The starting design was an 81-residue minibinder with three helices, set against the CoA carboxyltransferase C-terminal domain of the biotin-dependent long chain acyl-coenzyme A carboxylase beta4 subunit from Mycobacterium tuberculosis. All structures and effects on binding described here were predicted by computation, and none was measured.

Target sequence: GHDLELDSIVPDSDNMAYDMHEVLLRIFDDGDFLDVAAQAGQAIITGYARVDGRTVGVVANQPMHMSGAIDNEASDKAARFIRFSDAFDIPLVFVVDTPGFLPGVEQEKNGIIKRGGRFLYAVVEADVPKVTITIRKSYGGAYAVMGSKQLTADLNFAWPTARIAVIGADGAAQLLMKRFPDPNAPEAQAIRKSFVENYNLNMAIPWIAAERGFIDAVIDPHETRLLLRKSMHL

Starting design: MSREELNLQKKQQRGFAEIYNTVERLRATLVGMRERGEDAEEVFEAGGPTLKKEMAAIETTQEQFDRFRAALYAEVFGEDR

Backbone model:
């Protein structure tokens, strides 16, 4: 059925983009998802769906836009949507695939750190139920604001494809590469590649996050609808 | 859930999306007025679409409206947060 299509939507490679709407249309009732503010902050999708008949607000990363990295506009968009949903007692569902906040001097000058704080406070201060599903990447501060247990999420699930880490593999590899006189040399790049593959296979897997209490369960994609439905009855 | 409850939820899904768009226009207006130093405290009463009508159509409560109004006003004018 259409639940089996979920197994093929997300590419095996963390670097390959996909449209998160393909996931959203398959995990919510009737395939109904209504975007709001779709032309702004496109790294984050906000909109309304239904779970077991009940209206929910959805905050999702969009891998097709800057790999899902969260910039200033996306942060502000998410914060406003969360506060609106909280005011109207609308439960929130976070759907996660992000490499982190967008780095760079220009984004720092534009206040990305300050606006990321607004996102964080919106999540912490929201009293509505919060359920989080990690699809693929969830790194650093972006992990925290996308409905983490640490910031008061009620239930957190992860697909087997999830990669959850304080530092993503590329960030950790950057530290390793400082040992090399020429990090761009072929032998250095080969070592970097091997390190990244090993890190993703052994360190960032969702079962380690589950052991640490960051994730309540690792679930198969086809189980997602059922678990969302159960979550709405808490 | 009953068919009537499901129909209300479907109306609420669409209605909250519509109200959100109205709210975003109102927020932009309030920000503009703040930047110009204009008195914007009465905008809910004078300027936007009839939010009460939209909210009544999907059976939201006055308490929900009041919480939203306070949150929006604090976001635009509560700079010390």
């Amino acid at each position: 059925g259409h639940d089996l299509e979920l197994d093929s939507i997300v590419p095996d490679s963390d670097n390959m983009a996909y449209d998160m709407h393909e996931v959203l249309l398959r995990i919510f009732d009737d395939g109904d998802f209504l975007d709001v503010a779709a032309q702004a902050g496109q790294a984050i999708i906000t909109g309304y769906a239904r779970v077991d008949g009940r209206t929910v607000g959805v905050v999702a990363n969009q891998p097709m836009h800057m790999s899902g990295a969260i910039d200033n506009e996306a942060s502000d968009k998410a914060a406003r949507f969360i506060r609106f949903s909280d005011a109207f007692d609308i439960p929130l569902v976070f759907v996660v695939d992000t490499p982190g906040f967008l780095p760079g001097v220009e984004q720092e000058k534009n206040g990305i750190i300050k606006r990321g704080g607004r996102f964080l406070y919106a999540v912490v201060e929201a009293d509505v139920p919060k359920v989080t599903i990690t699809i693929r990447k969830s790194y650093g501060g972006a992990y925290a604001v996308m409905g983490s247990k640490q910031l008061t999420a009620d239930l957190n699930f992860a697909w087997p494809t999830a990669r959850i880490a304080v530092i993503g593999a590329d960030g950790a590899a950057q530290l390793l590469m400082k040992r090399f006189p020429d990090p761009n040399a072929p032998e250095a790049q080969a070592i970097r590649k091997s390190f990244v593959e090993n890190y993703n296979l052994n360190m960032a897997i969702p079962w380690i996050a589950a052991e640490r209490g960051f994730i309540d369960a690792v679930i198969d994609p086809h189980e997602t609808r059922l678990l969302l439905r159960k979550s709405m009855h808490l | 859930m009953s068919r009537e409850e499901l129909n209300l939820q479907k109306k609420q899904q669409r209605g909250f999306a519509e109200i959100y768009n109205t709210v975003e226009r109102l927020r932009a207006t309030l920000v503009g007025m703040r930047e110009r130093g204009e008195d914007a405290e009465e905008v809910f009463e004078a300027g936007g679409p009839t939010l009460k009508k939209e909210m009544a159509a999907i059976e939201t409560t006055q308490e929900q409206f009041d919480r939203f109004r306070a949150a929006l006003y604090a976001e635009v004018f509560g700079e010390d947060r």

The binder's first helix made most of the contacts. Its Gln9 and Gln13 hydrogen-bonded to target strands at Thr55, Tyr48 and Arg50, while its Phe16 and Tyr20 lay on a hydrophobic patch that included target Phe81, Phe84 and Phe88. Further along, its Glu24 and Arg27 met target Arg80. The second helix touched target Phe88, and the third reached both Phe88 and neighbouring Asp89. Each round mutated the best design so far, called the template.

Round 1 introduced Tyr20Phe/Arg27Tyr, and the pair was predicted to boost binding. Binder Phe20 kept the tyrosine's contacts with target Val36, Phe81 and Phe84 and added Arg80. Binder Tyr27 still rested on Arg80 but no longer placed a positive charge beside it, and binder Asn21 gained contact with target Val36 and a hydrogen bond to the Ala37 backbone. Relief of repulsion and a better hydrophobic fit were both plausible causes, as neither mutation was tried alone. This variant became the template.

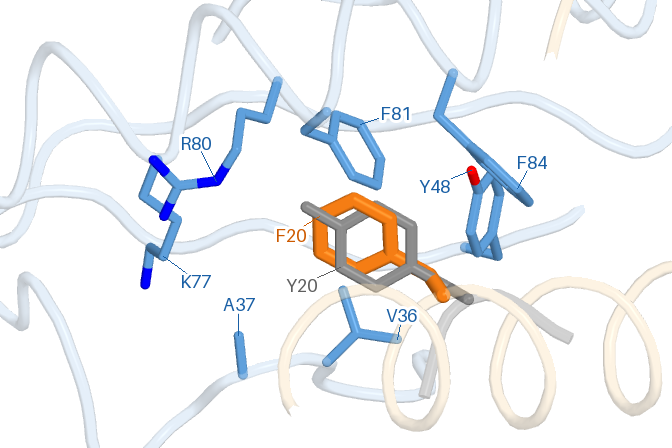
Tyr20Phe, with the old side chain in gray, the new one in orange, and target residues including Val36, Arg80, Phe81 and Phe84 in blue. Throughout, dashed lines are the polar contacts of just the one model drawn; only those that persist from model to model count as bonds in the text.

In round 2, Glu75Asp scored below the template. In the third helix, the glutamate had lain against target Arg80, whereas the shorter aspartate formed a salt bridge with target Arg118. The new pairing apparently did not make up for leaving Arg80, and the mutation was dropped.

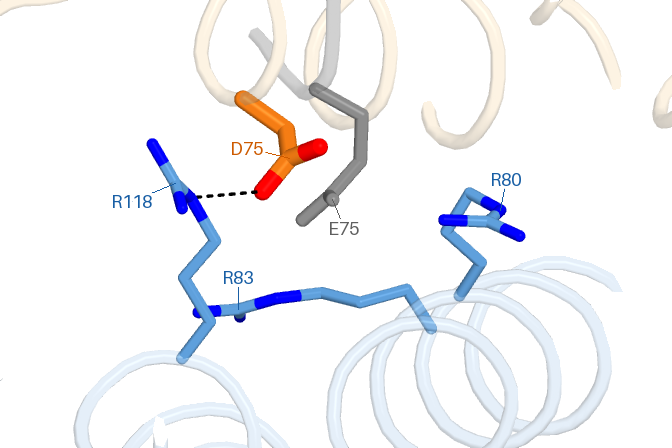
Glu75Asp with target Arg80, Arg83 and Arg118.

Round 3 tested Glu24Asp, which was predicted to diminish binding. Either acid formed a salt bridge with target Arg80, but in the variant binder Asn21 lost its contact with target Val36, and binder Gln64 its hydrogen bond to target Asp89. Holding the bridge with a shorter side chain may have strained the fit elsewhere. Glu24 was retained.

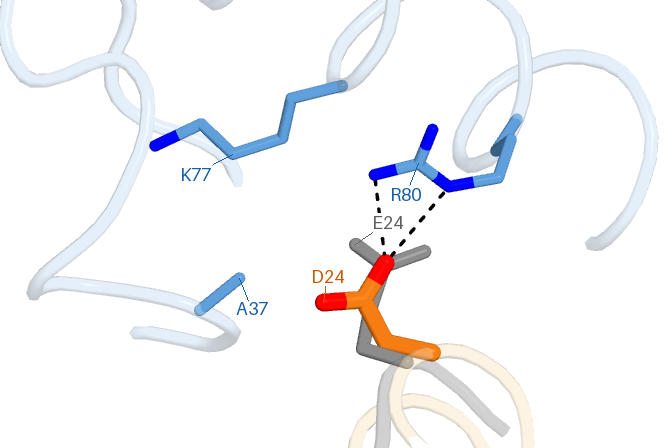
Glu24Asp beside target Ala37, Lys77 and Arg80.

Gln9Asn, in round 4, scored far below the template. Binder Gln9 had rested on target Gly53 and Arg54 and hydrogen-bonded to both the backbone and side chain of Thr55. Asparagine, with the same amide but one methylene fewer, held no stable contact, and the binder shifted on the target. The network seemed to need the full reach of glutamine, which stayed in the template.

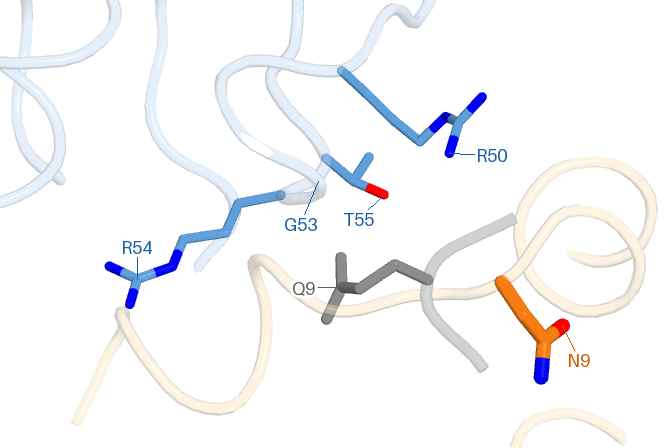
Gln9Asn with target Arg50, Gly53, Arg54 and Thr55.

Round 5 made Thr29Glu, and the variant scored below the template. Neither residue at this first-helix position touched the target consistently. Contacts appeared elsewhere, including backbone hydrogen bonds to target Arg118, but they did not explain the decline. The threonine was kept.

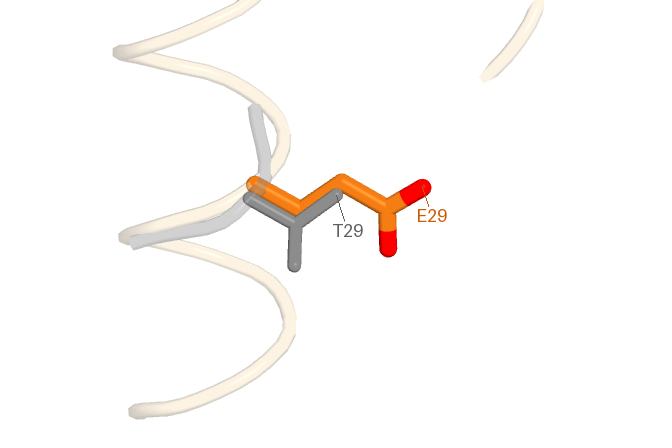
Thr29Glu, with no target residue near enough to be drawn.

Round 6 combined Gln13His/Val23Phe, which together were predicted to diminish binding. Binder His13 preserved much of the glutamine's arrangement with target Leu34, Tyr48 and Arg50, although a hydrogen bond to the Asp32 backbone gave way to one with the Ala49 backbone. Binder Val23 had touched target Phe84, while the bulkier Phe23 met Arg80 instead. Either the altered hydrogen bonding or the lost hydrophobic contact could have been responsible, and neither mutation was carried forward.

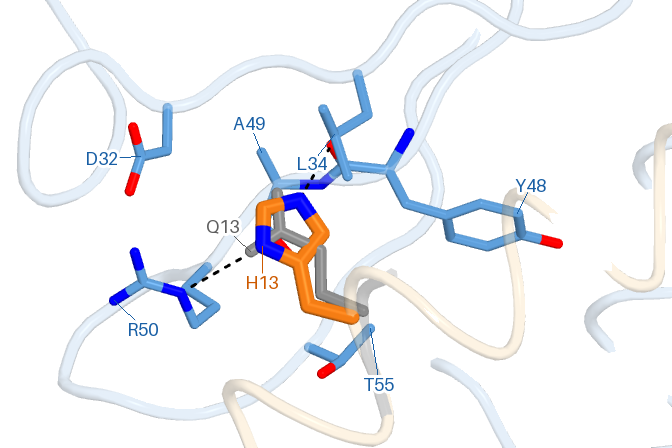
Gln13His among target Asp32, Leu34, Tyr48, Ala49 and Arg50.

In round 7, Glu24Trp/Thr60Tyr scored far below the template. Binder Trp24 spread across target Ala37, Ala40, Lys77 and Arg80 but could not form the salt bridge. In a binder loop, Tyr60 contacted target Phe88 as the threonine had. Binder Gln13 also lost its hydrogen bond to target Asp32 and its packing against Arg50. Losing the charge pair was a likely cost, though added bulk at either site may have contributed. Both mutations were discarded.

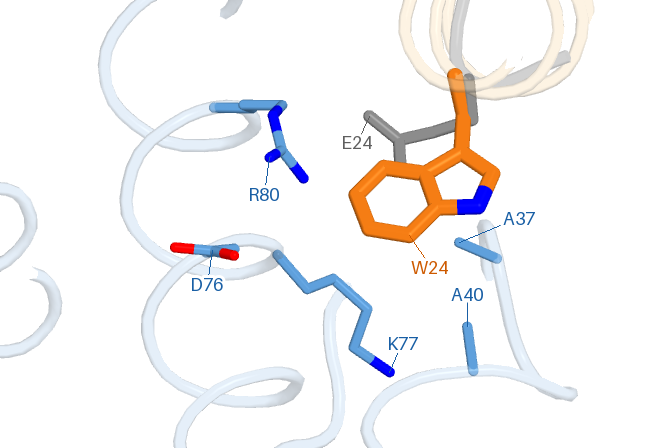
Glu24Trp with target Ala37, Ala40, Lys77 and Arg80.

Round 8 tried Gln9Ser, which was predicted to diminish binding sharply. The contacts with target Gly53, Arg54 and Thr55 gave way to a hydrogen bond from the serine's backbone to target Arg50, and binder Gln13 lost contacts with target Asp32 and Leu34. Like asparagine, serine was probably too short to engage Thr55. The template was unchanged.

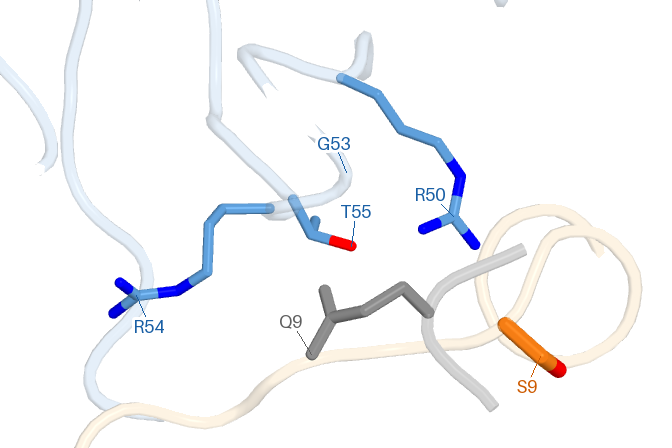
Gln9Ser near target Arg50, Gly53, Arg54 and Thr55.

With Gln64Met, in round 9, the design scored far below the template. From the third helix, Gln64 had hydrogen-bonded to the backbone of target Phe88 and to Asp89. Methionine touched both residues but made neither bond. Because the two side chains are similar in size, the result pointed to the amide as the important feature, and Gln64 remained.

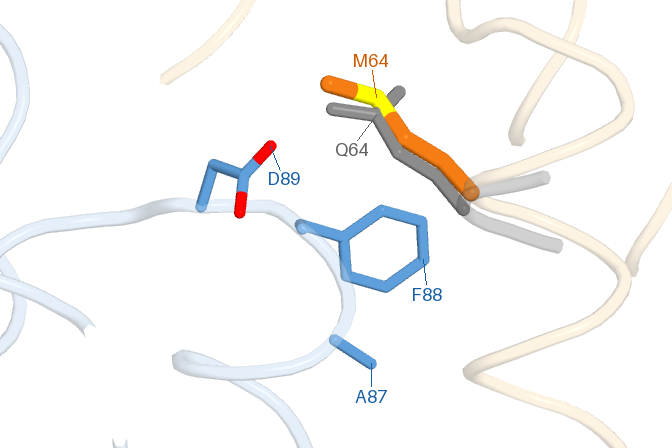
Gln64Met beside target Ala87, Phe88 and Asp89.

Round 10 introduced Phe20Asp, which was predicted to diminish binding greatly. The aspartate kept contact with target Val36 and hydrogen-bonded to the Ala37 backbone, but lost the ring's contacts with Arg80, Phe81 and Phe84. The binder moved, and its Gln9 no longer packed against target Gly53 and Arg54. A small charged group presumably suited this aromatic patch poorly, so the mutation went no further.

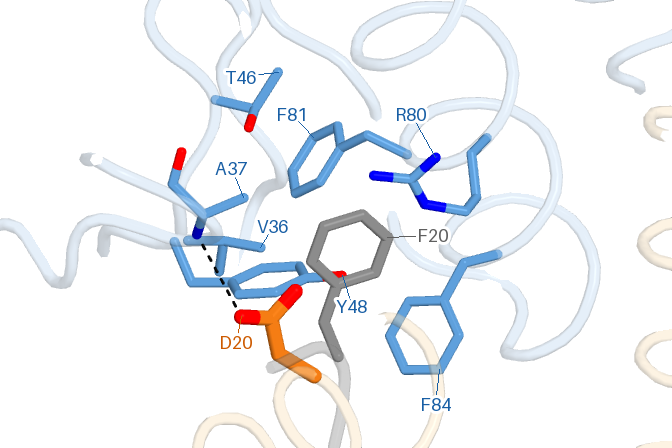
Phe20Asp with target Val36, Ala37, Arg80, Phe81 and Phe84.

Gly48Ser, in round 11, scored above the template. Neither residue at this second-helix position made a lasting target contact, and the only new interaction, binder Arg81 approaching the like-charged target Arg118, did not explain the gain. Replacing a flexible glycine may have steadied the helix. Ser48 joined the template.

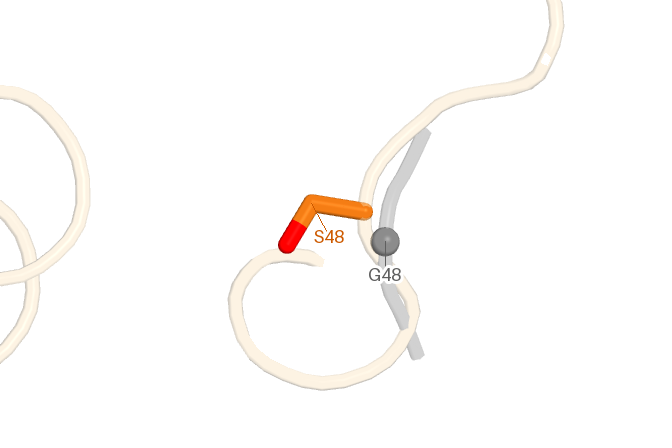
Gly48Ser, with no target residue close enough to appear.

Round 12 tested Asn21Phe, which scored below the template. Binder Asn21 had touched target Val36 and hydrogen-bonded to the Ala37 backbone, whereas the phenylalanine found no stable partner. Binder Phe16 and Ile19 also lost contact with target Phe84. The backbone of this target loop seemed better served by a small polar side chain, and Asn21 was kept.

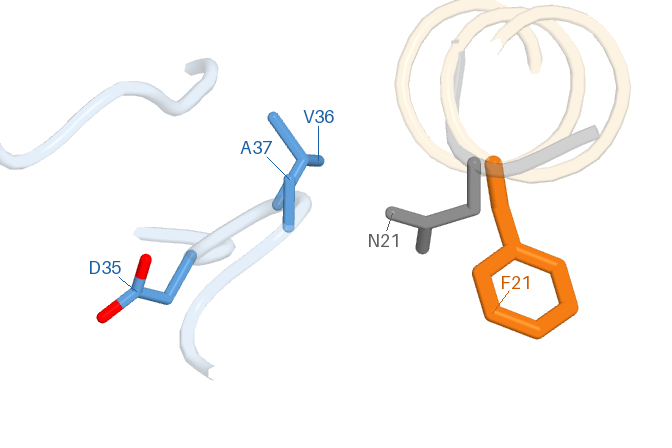
Asn21Phe next to target Asp35, Val36 and Ala37.

Round 13 applied Gln9Ser to the template that now carried Ser48, and the variant scored far below it. The binder could not be placed on the target with confidence, so no contacts could be assigned to the serine. The outcome was consistent with a need for the hydrogen bonds between binder Gln9 and target Thr55, and the glutamine stayed.

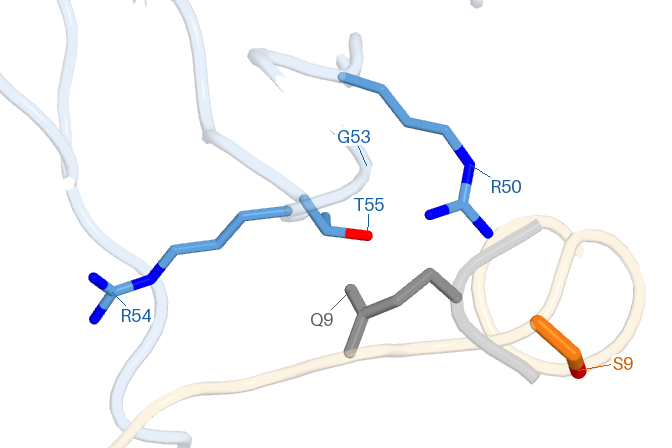
Gln9Ser shown with target Arg50, Gly53, Arg54 and Thr55.

In round 14, Met55Leu was predicted to boost binding. Both side chains reached from the second helix to target Phe88, so the contacts alone did not account for the difference. The branched, less flexible leucine may have fitted the ring or the binder's own core better. The mutation was adopted.

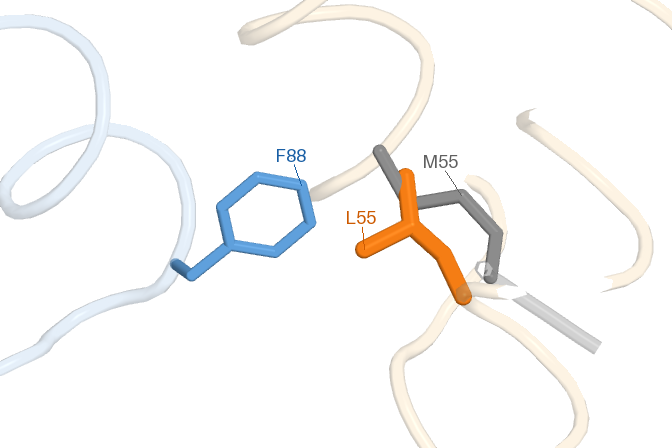
Met55Leu against target Phe88.

The best design of the series carried Tyr20Phe/Arg27Tyr/Gly48Ser/Met55Leu. It scored far above the starting design, and its interface was predicted with confidence.

Final design: MSREELNLQKKQQRGFAEIFNTVERLYATLVGMRERGEDAEEVFEAGSPTLKKELAAIETTQEQFDRFRAALYAEVFGEDR

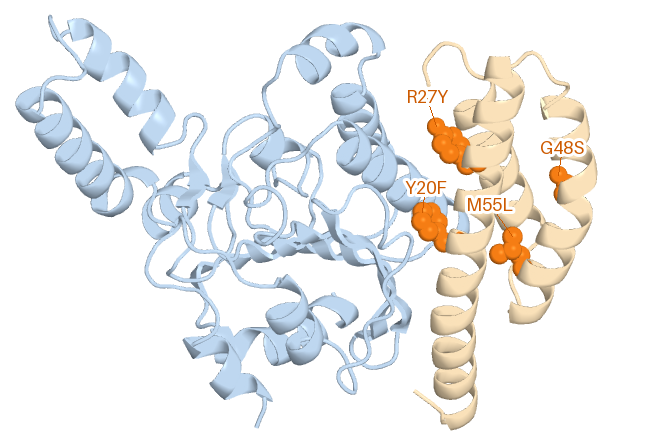
The whole final complex, with the target in pale blue, the binder in pale orange, and side chains that differ from the start as orange spheres.

Against this target, the predictions favored a hydrophobic centre flanked by closely fitted polar contacts. At the centre, binder Phe16, Ile19, Phe20, Leu55 and Phe68 covered the patch formed by target Phe81, Phe84 and Phe88, although only positions 20 and 55 among these were varied. Around it, the preferred binder residues were glutamine at 9 for target Thr55, glutamine at 64 for target Phe88 and Asp89, and asparagine at 21 for the target Ala37 backbone. Target Arg80 was best matched by binder glutamates at 24 and 75, and serine was preferred to glycine at binder position 48, away from the interface. Support for binder Gln13, Val23, Thr60 and an uncharged Tyr27 came only from paired mutations. The predictions argued against shortening the binder side chains at 9, 24 or 75, placing an acid at 20 or 29, and trading the hydrogen-bonding amides at 21 or 64 for hydrophobic groups.